A nanobody against the molybdopterin synthase sulfur carrier subunit

This site on the molybdopterin synthase sulfur carrier subunit from Pezizomycotina posed a mixed chemical problem. Exposed hydrophobic side chains lay among charged residues and open loop backbone, so a binder had to cover greasy surface without stranding the polar groups beside it. All structures and binding effects described here were computed, not measured.

Target sequence: MADTTSAESESFKILYFAGVASFTGTNEESLPAPLPITELFATLEKKYAGIREKALNTAMVTVNLDYVDIEDKTLVIQKGDEVAIIPPGMG

Starting nanobody: QVQLVESGGGLVQAGGSLRLSCAASGSTFSIILVGWYRQAPGKERELVAAIELFYGSAYYADSVKGRFTISRDNAKNTVYLQMNSLKPEDTAVYYCAAAGKRYTRTYWGQGTQVTVSS

Computed backbone of the complex, before any changes:
Amino acid sequence: MADTTSAESESFKILYFAGVASFTGTNEESLPAPLPITELFATLEKKYAGIREKALNTAMVTVNLDYVDIEDKTLVIQKGDEVAIIPPGMG
Amino acid sequence: QVQLVESGGGLVQAGGSLRLSCAASGSTFSIILVGWYRQAPGKERELVAAIELFYGSAYYADSVKGRFTISRDNAKNTVYLQMNSLKPEDTAVYYCAAAGKRYTRTYWGQGTQVTVSS
Repeated sequence: MADTTSAESESFKILYFAGVASFTGTNEESLPAPLPITELFATLEKKYAGIREKALNTAMVTVNLDYVDIEDKTLVIQKGDEVAIIPPGMG
Repeated sequence: QVQLVESGGGLVQAGGSLRLSCAASGSTFSIILVGWYRQAPGKERELVAAIELFYGSAYYADSVKGRFTISRDNAKNTVYLQMNSLKPEDTAVYYCAAAGKRYTRTYWGQGTQVTVSS
């Protein structure tokens, strides 16, 4: 067996819900870890042009089901973490 | 504060079905996402399925896609996990967890045992 999973072992999972999933065209994907939370939205914008304005502007973000502040300079998403991007309800 | 109570676990033969419930009480308007996690002895806890509560949009782990369905009844503040075609590797304690809006904490239930015999 010579298959490699190194990309997954150096990655985190990101989950997209509702309209965010519609914008990305997928419900989930793996992204390279580690990644500072403050760089998350810029990373997503590079991959999905327009996502910040159209889907992320009011989105809520969780890491391992903990609500996080995307401006928290001390938080780094680690390999194996689960990040969720959730549109605001009601609007 | 929010309290979560799981129910519906038990012993079932392989190929069988169970329906888990996660009933929330308290300040439930702040809940935005509910996840079902499971943990088998000696293993790390893993996310099985999650649902955001406004639109009902769901996520499923690859290991359960096509077999498990997560749903919610917002009027009852309850999230369900319908588990079909159960396998022995689904044996675990199942926990529901709820993520809240800013300034709220993540809430966890105490867990319910699911045992699938071959």

Residues were numbered sequentially along each chain, not by an antibody scheme. Every edit was made in the binder, and each variant was compared with its parent, the best design up to that point.

Arg102Gly removed a CDR3 side chain that rested against target Tyr67. In this variant, predicted recognition of the target was better, and it became the parent. Gly102 only grazed Tyr67, and binder Thr106 lost its hydrogen bond to target Asp66. These losses did not explain the gain, though glycine may have let the loop settle more easily.

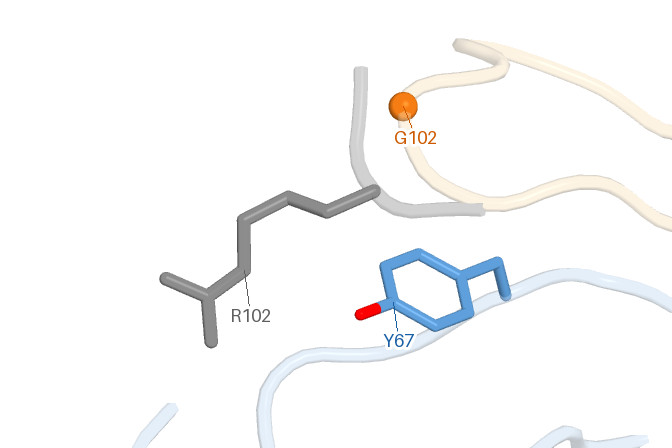
Arg102Gly beside target Tyr67, with the old side chain gray, the new one orange and the target blue. In every panel, a dashed line is a polar contact in that particular model; the text goes by what most predictions agree on, which may be fewer bonds.

Val34Ala shortened a CDR1 residue that just brushed target Leu65. The computed verdict was strongly detrimental, and the edit was dropped. Ala34 had no stable contact with the target, although binder Thr106 regained its bond to target Asp66. So small a contact hardly accounted for the loss; valine may have braced the nanobody's own fold.

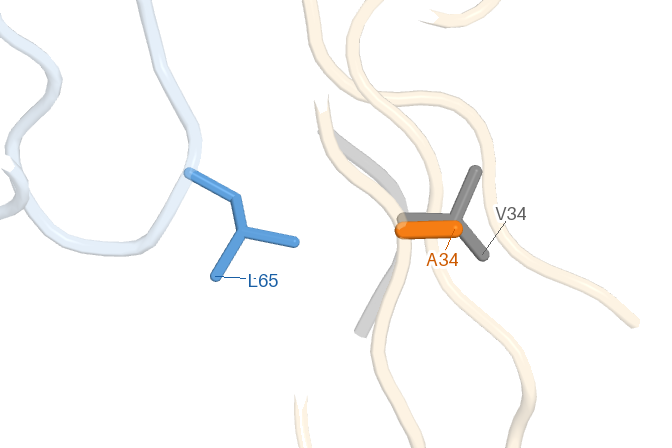
Val34Ala near target Leu65.

Ser57Asn changed a CDR2 residue that lay against target Phe17 and Ala18 and hydrogen-bonded to the Ala18 backbone. The variant was predicted to lose much of its affinity, so serine stayed. The binder could no longer be placed reliably on the target, which left no contacts from which to read a cause.

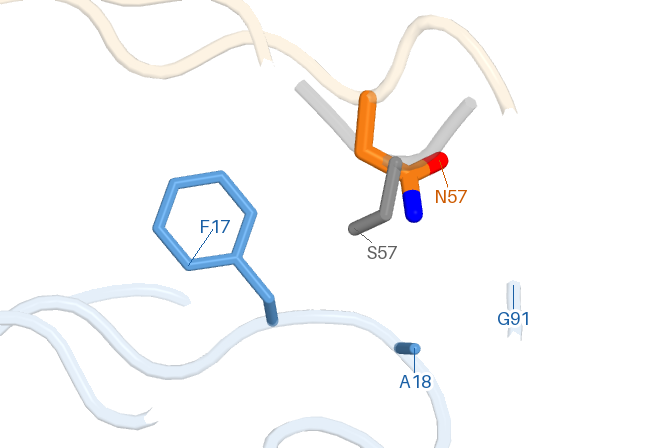
Ser57Asn with target Phe17, Ala18 and Gly91.

Val34Ile in CDR1 came with Arg105Asn and Thr106Ile in CDR3. Val34 had skimmed target Leu65 and Arg105 target Asp66, while Thr106 leaned on Leu65 and hydrogen-bonded to its backbone. The set seemed to leave modelled affinity far lower and was discarded. Ile34 and Asn105 made no lasting contact, Ile106 met Leu65 and Asp66, and binder Tyr59 gained a hydrogen bond to target Glu28. Losing the threonine hydroxyl was a plausible cost, but no edit was isolated.

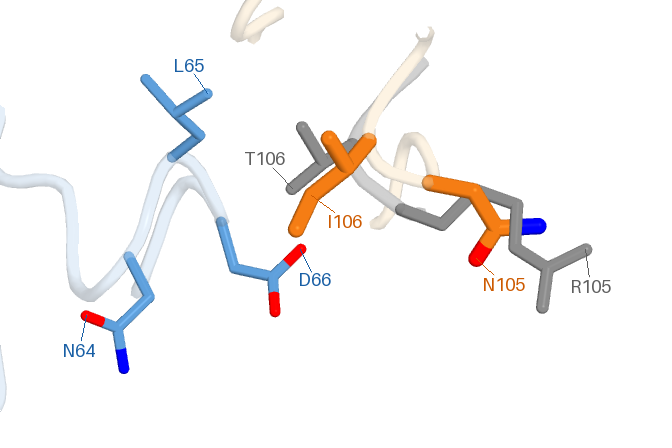
Thr106Ile and Arg105Asn with target Asn64, Leu65 and Asp66.

Gly35Gln, Tyr59Val and Thr106Ile spanned all three CDRs. Gly35 had barely reached target Leu65, and Thr106 held that residue's backbone. Tyr59 covered target Leu15, Phe17 and Glu28 and hydrogen-bonded to target Lys13. With these edits, the binder's predicted grip was far worse, and the parent stood. No dependable binding arrangement emerged. Loss of the broad tyrosine ring, loss of the threonine bond or crowding by glutamine could each have contributed.

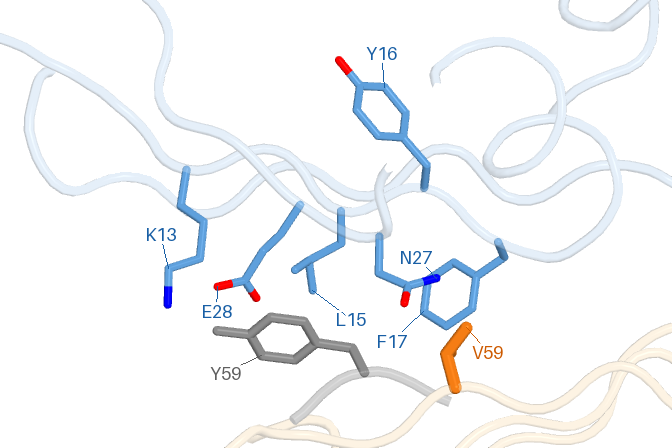
Tyr59Val with target residues including Lys13, Leu15, Phe17 and Glu28.

Tyr103Ile replaced a CDR3 aromatic that had no consistent partner on the target. Under this edit, computed binding was better, and it was carried forward. Ile103 lightly touched target Asp66 and Tyr67, and the backbone of binder Arg105 gained a hydrogen bond to Asp66. The benefit probably came more from how the loop sat than from the isoleucine's own contacts.

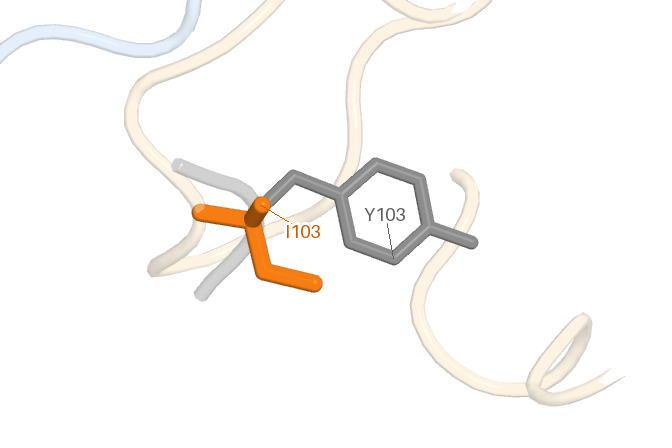
Tyr103Ile, with no target residue close enough to be drawn.

Ala97Val, Ile103Phe and Thr106Ile all fell in CDR3. Ala97 had grazed target Leu65, Ile103 had brushed target Asp66 and Tyr67, and Thr106 by now bonded to the backbone of target Asn64 and Leu65. In this variant, predicted recognition was poorer, and the edits were not kept. Val97 and binder Leu47 pressed on Leu65, Phe103 lost regular contact, and Ile106 lay against Asp66. The hydrogen bonds from binder positions 105 and 106 were gone, suggesting that added hydrophobic contact did not repay them.

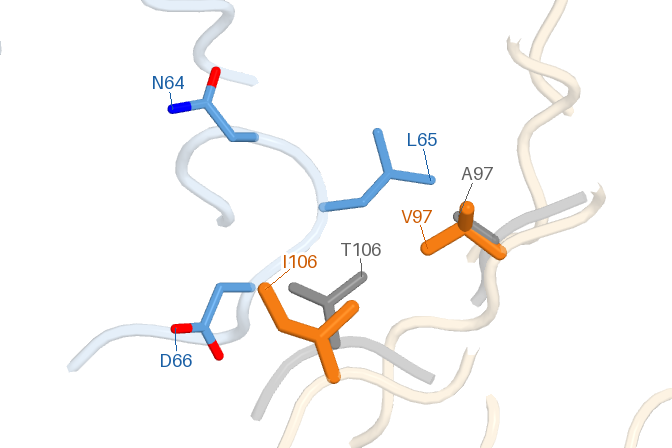
Thr106Ile and Ala97Val with target Asn64, Leu65 and Asp66.

Ala99Gly, Lys101Arg and Thr104Ser were also in CDR3. Ala99 had sat against target Leu65 and Lys101 against target Met60 and Tyr67, while Thr104 skimmed target Asp66 and Tyr67. The modelled verdict was heavily detrimental, and the parent was retained. Each new residue made only glancing contact, and binder Tyr59 lost its bond to target Lys13. Removing the alanine methyl may have loosened the loop, though that edit was not tested alone.

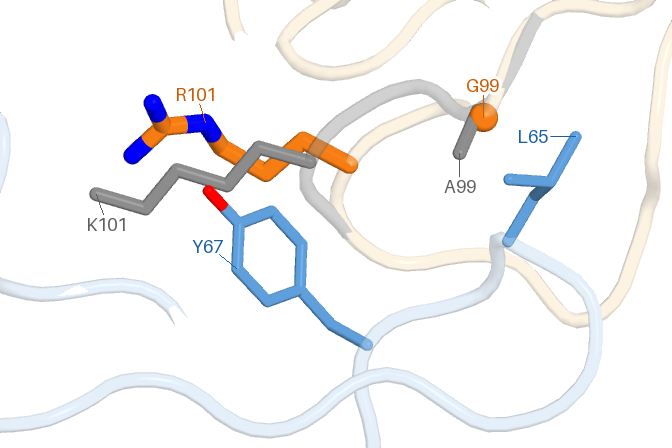
Lys101Arg and Ala99Gly with target Leu65 and Tyr67, the old binder laid onto the new pose.

Tyr59Met exchanged the CDR2 ring that spread over target Leu15, Phe17 and Glu28 and bonded to target Lys13. The variant was expected to lose a great deal of affinity and was set aside. Its position on the target was uncertain. Methionine is hydrophobic but has neither a flat face nor a hydroxyl, so greasiness alone was probably not enough here.

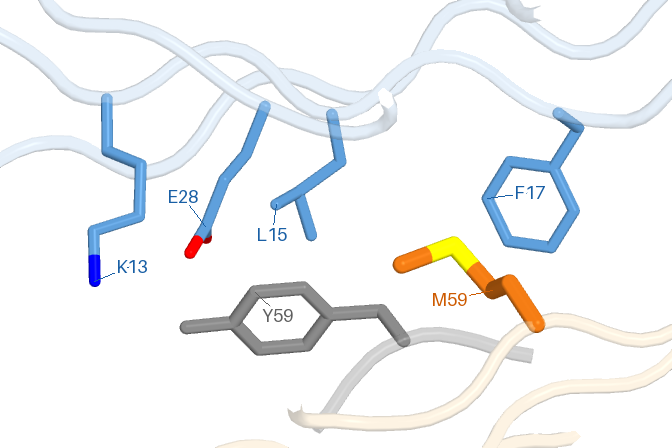
Tyr59Met with target Lys13, Leu15, Phe17 and Glu28.

Val34Ile was combined with Phe54Leu and Ser57Gly in CDR2. Val34 had brushed target Leu65, Phe54 had rested on target Gly89 and Met90, and Ser57 had engaged target Phe17 and Ala18. These edits appeared to leave predicted affinity much lower, and none was kept. No trustworthy complex resulted, so the cause was unclear, though a more flexible CDR2 lacking the phenyl ring may have fitted poorly.

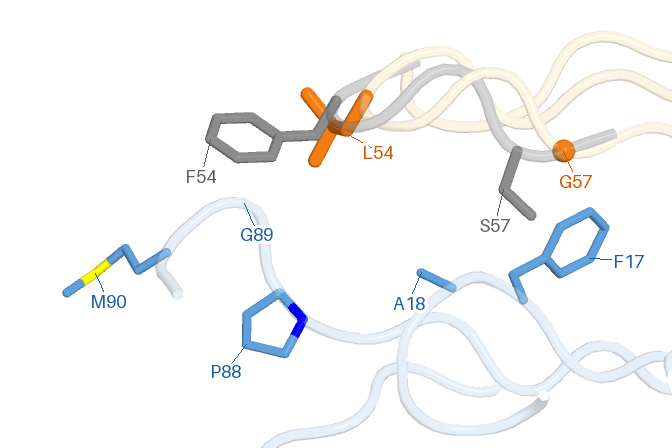
Ser57Gly and Phe54Leu with target Phe17, Ala18, Pro88, Gly89 and Met90.

Ile32Val, Phe54Trp and Thr106Leu came together. Ile32 in CDR1 had reached target Met60, Tyr67 and Ile86, Phe54 had covered target Gly89 and Met90, and Thr106 had bonded to the backbone of target Asn64 and Leu65. With these edits, the modelled grip was far worse, and the parent remained. Val32 kept only Met60, Leu106 touched Leu65 without hydrogen bonds, and binder Arg105 lost its bond to target Asp66. Trp54 kept its neighbours and added a bond to the Gly89 backbone, apparently too little to compensate.

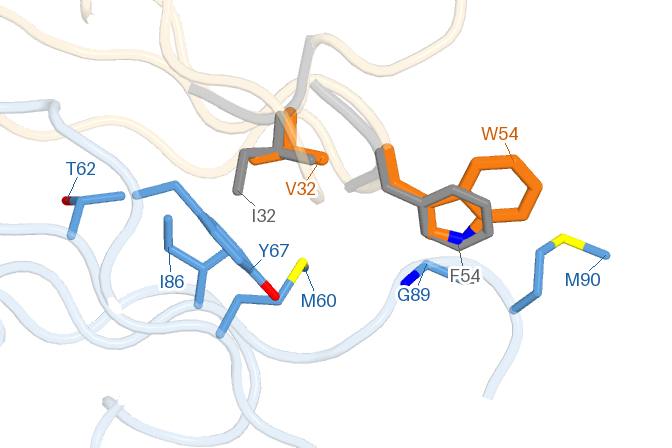
Ile32Val and Phe54Trp with target residues including Met60, Tyr67, Ile86, Gly89 and Met90.

Glu52His in CDR2 accompanied Gly100Lys and Thr106Ser in CDR3. Glu52 had lain across target Phe17 and Ile86, Gly100 had grazed target Tyr67, and Thr106 had held the backbone of target Asn64 and Leu65. Under these edits, predicted binding was much worse, and they were dropped. The binder found no reliable placement. Serine retained a hydroxyl, so the cause may have been its missing methyl or the altered charge and shape at the other positions.

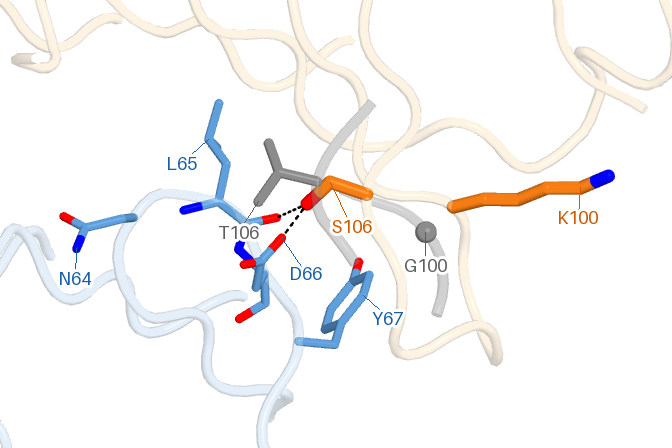
Thr106Ser and Gly100Lys with target Asn64, Leu65, Asp66 and Tyr67.

Gly100Leu, Lys101Arg and Thr104Ser altered the middle of CDR3. Gly100 had just reached target Tyr67, Lys101 had rested on target Met60 and Tyr67, and Thr104 had brushed target Asp66 and Tyr67. In this variant, computed recognition was better, and all three edits entered the parent. Leu100 still only grazed Tyr67, Arg101 kept the lysine's partners, and Ser104 hydrogen-bonded to the Tyr67 backbone, which may have helped. Lys101Arg and Thr104Ser had fared badly alongside Ala99Gly, so the difference presumably lay in keeping Ala99, adding Leu100, or both.

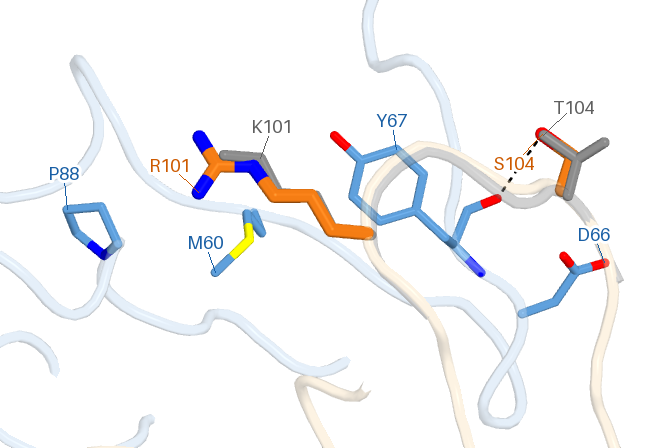
Lys101Arg and Thr104Ser with target Met60, Asp66, Tyr67 and Pro88.

Tyr55Trp enlarged a CDR2 aromatic that lay against target Ala18 and Pro87. The computed verdict was inconsequential, and tyrosine stayed. Trp55 kept Ala18 and traded Pro87 for target Gly91, probably a roughly even exchange.

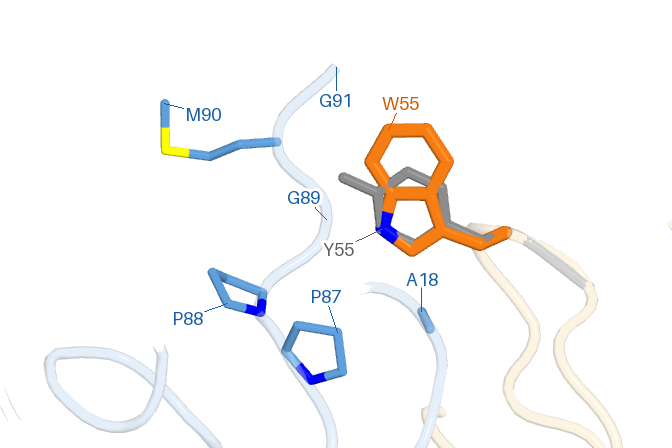
Tyr55Trp with target Ala18 and the stretch from Pro87 to Gly91.

Ile103Val trimmed the CDR3 residue that skimmed target Asp66 and Tyr67. The variant was predicted to keep about the parent's affinity and was not adopted. Val103 made the same light contacts, although binder Ala97 no longer sat snugly on target Leu65. The extra carbon of isoleucine seemed to add little.

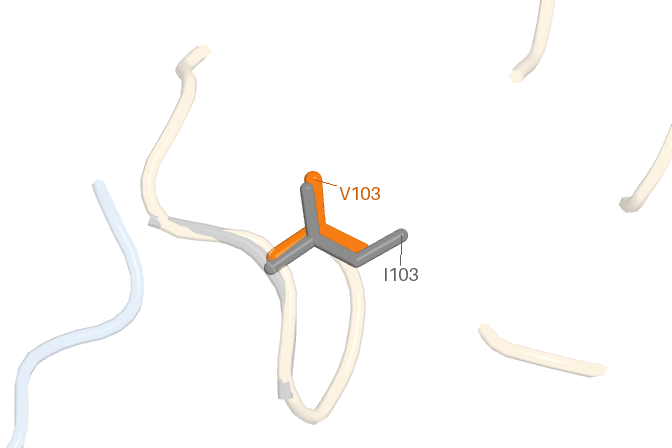
Ile103Val, with no target residue near enough to be shown.

Ser57Asp put a charge on the CDR2 residue that touched target Phe17 and Ala18 and bonded to the Ala18 backbone. It seemed to leave modelled affinity about where it was, and serine was retained. Asp57 preserved the contacts and the bond. Aspartate and asparagine are similar in size, so bulk was unlikely to explain the earlier loss with Ser57Asn; their different hydrogen-bonding abilities may have mattered, as may the changed parent.

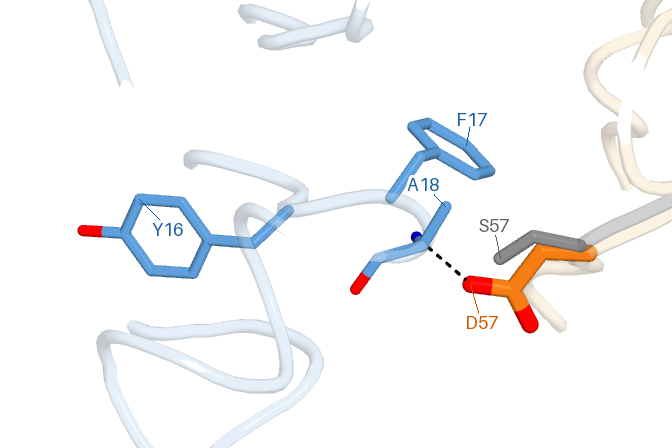
Ser57Asp with target Tyr16, Phe17 and Ala18.

Arg105Asn removed the charge from a CDR3 residue whose backbone bonded to target Asp66. With this edit, the predicted grip was about the same, and the parent stood. Asn105 kept that bond, while binder Ser104 lost its bond to the backbone of target Tyr67. Position 105 apparently worked through its main chain, and the Ser104 bond looked dispensable.

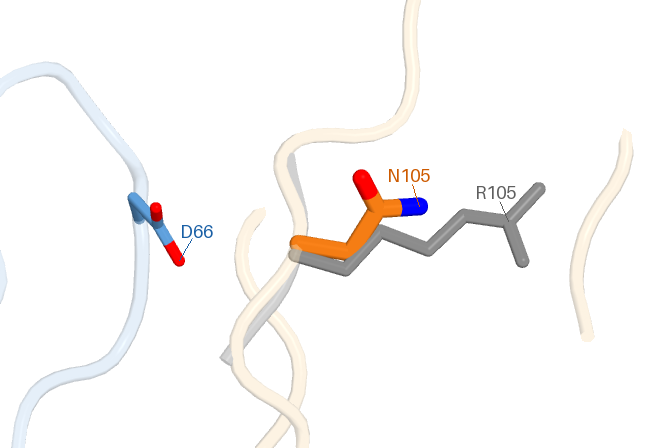
Arg105Asn beside target Asp66.

Ala97Tyr placed a large ring at the base of CDR3, where alanine sat against target Leu65. Under this edit, computed binding was far worse, and alanine stayed. Tyr97 contacted Leu65 and target Asn64 and bonded to the latter's backbone, while binder Tyr59 and Thr106 gained bonds to target Glu28 and Asp66, respectively. However, binder Ser104 and Arg105 lost their bonds to target Tyr67 and Asp66. The ring probably pushed CDR3 out of position at a cost the new contacts could not cover.

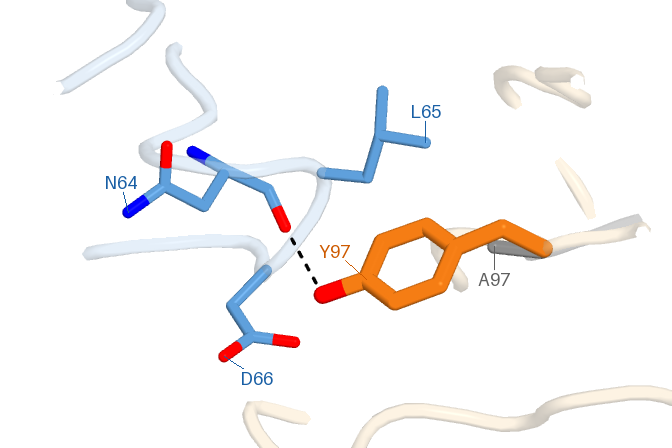
Ala97Tyr with target Asn64, Leu65 and Asp66.

The best design carried Gly100Leu, Lys101Arg, Arg102Gly, Tyr103Ile and Thr104Ser, all in CDR3. It was predicted to bind far better than the starting nanobody, and its interface was modelled with confidence.

Final nanobody: QVQLVESGGGLVQAGGSLRLSCAASGSTFSIILVGWYRQAPGKERELVAAIELFYGSAYYADSVKGRFTISRDNAKNTVYLQMNSLKPEDTAVYYCAAALRGISRTYWGQGTQVTVSS

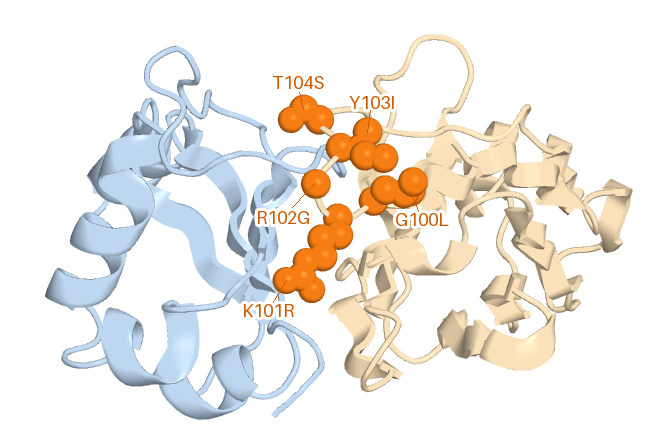
The final complex, with the target pale blue, the binder pale orange and the side chains that differ from the start as orange spheres.

The predictions favored a binder that covered the target's hydrophobic face and hydrogen-bonded to the backbone around it. Aliphatic binder residues Ile32 and Leu33 covered target Phe17, Met60, Leu65, Tyr67 and Ile86, helped by binder Glu52 and Arg101, while aromatics at binder positions 54 and 55 met the target's C-terminal tail. Binder position 59 favored tyrosine, and position 57 accepted serine or aspartate. In the binder's framework, Tyr37 hydrogen-bonded to target Glu82 and Lys65 formed a salt bridge with target Glu28.

Along the target loop from Asn64 to Tyr67, the predictions favored small binder residues at 97 and 99, glycine at 102, isoleucine or valine at 103, a main-chain bond from 105 and threonine at 106, although the evidence for 99 and 106 came only from combined edits. The clearest things to avoid in the binder were alanine at 34, asparagine at 57, methionine at 59 and a bulky ring at 97.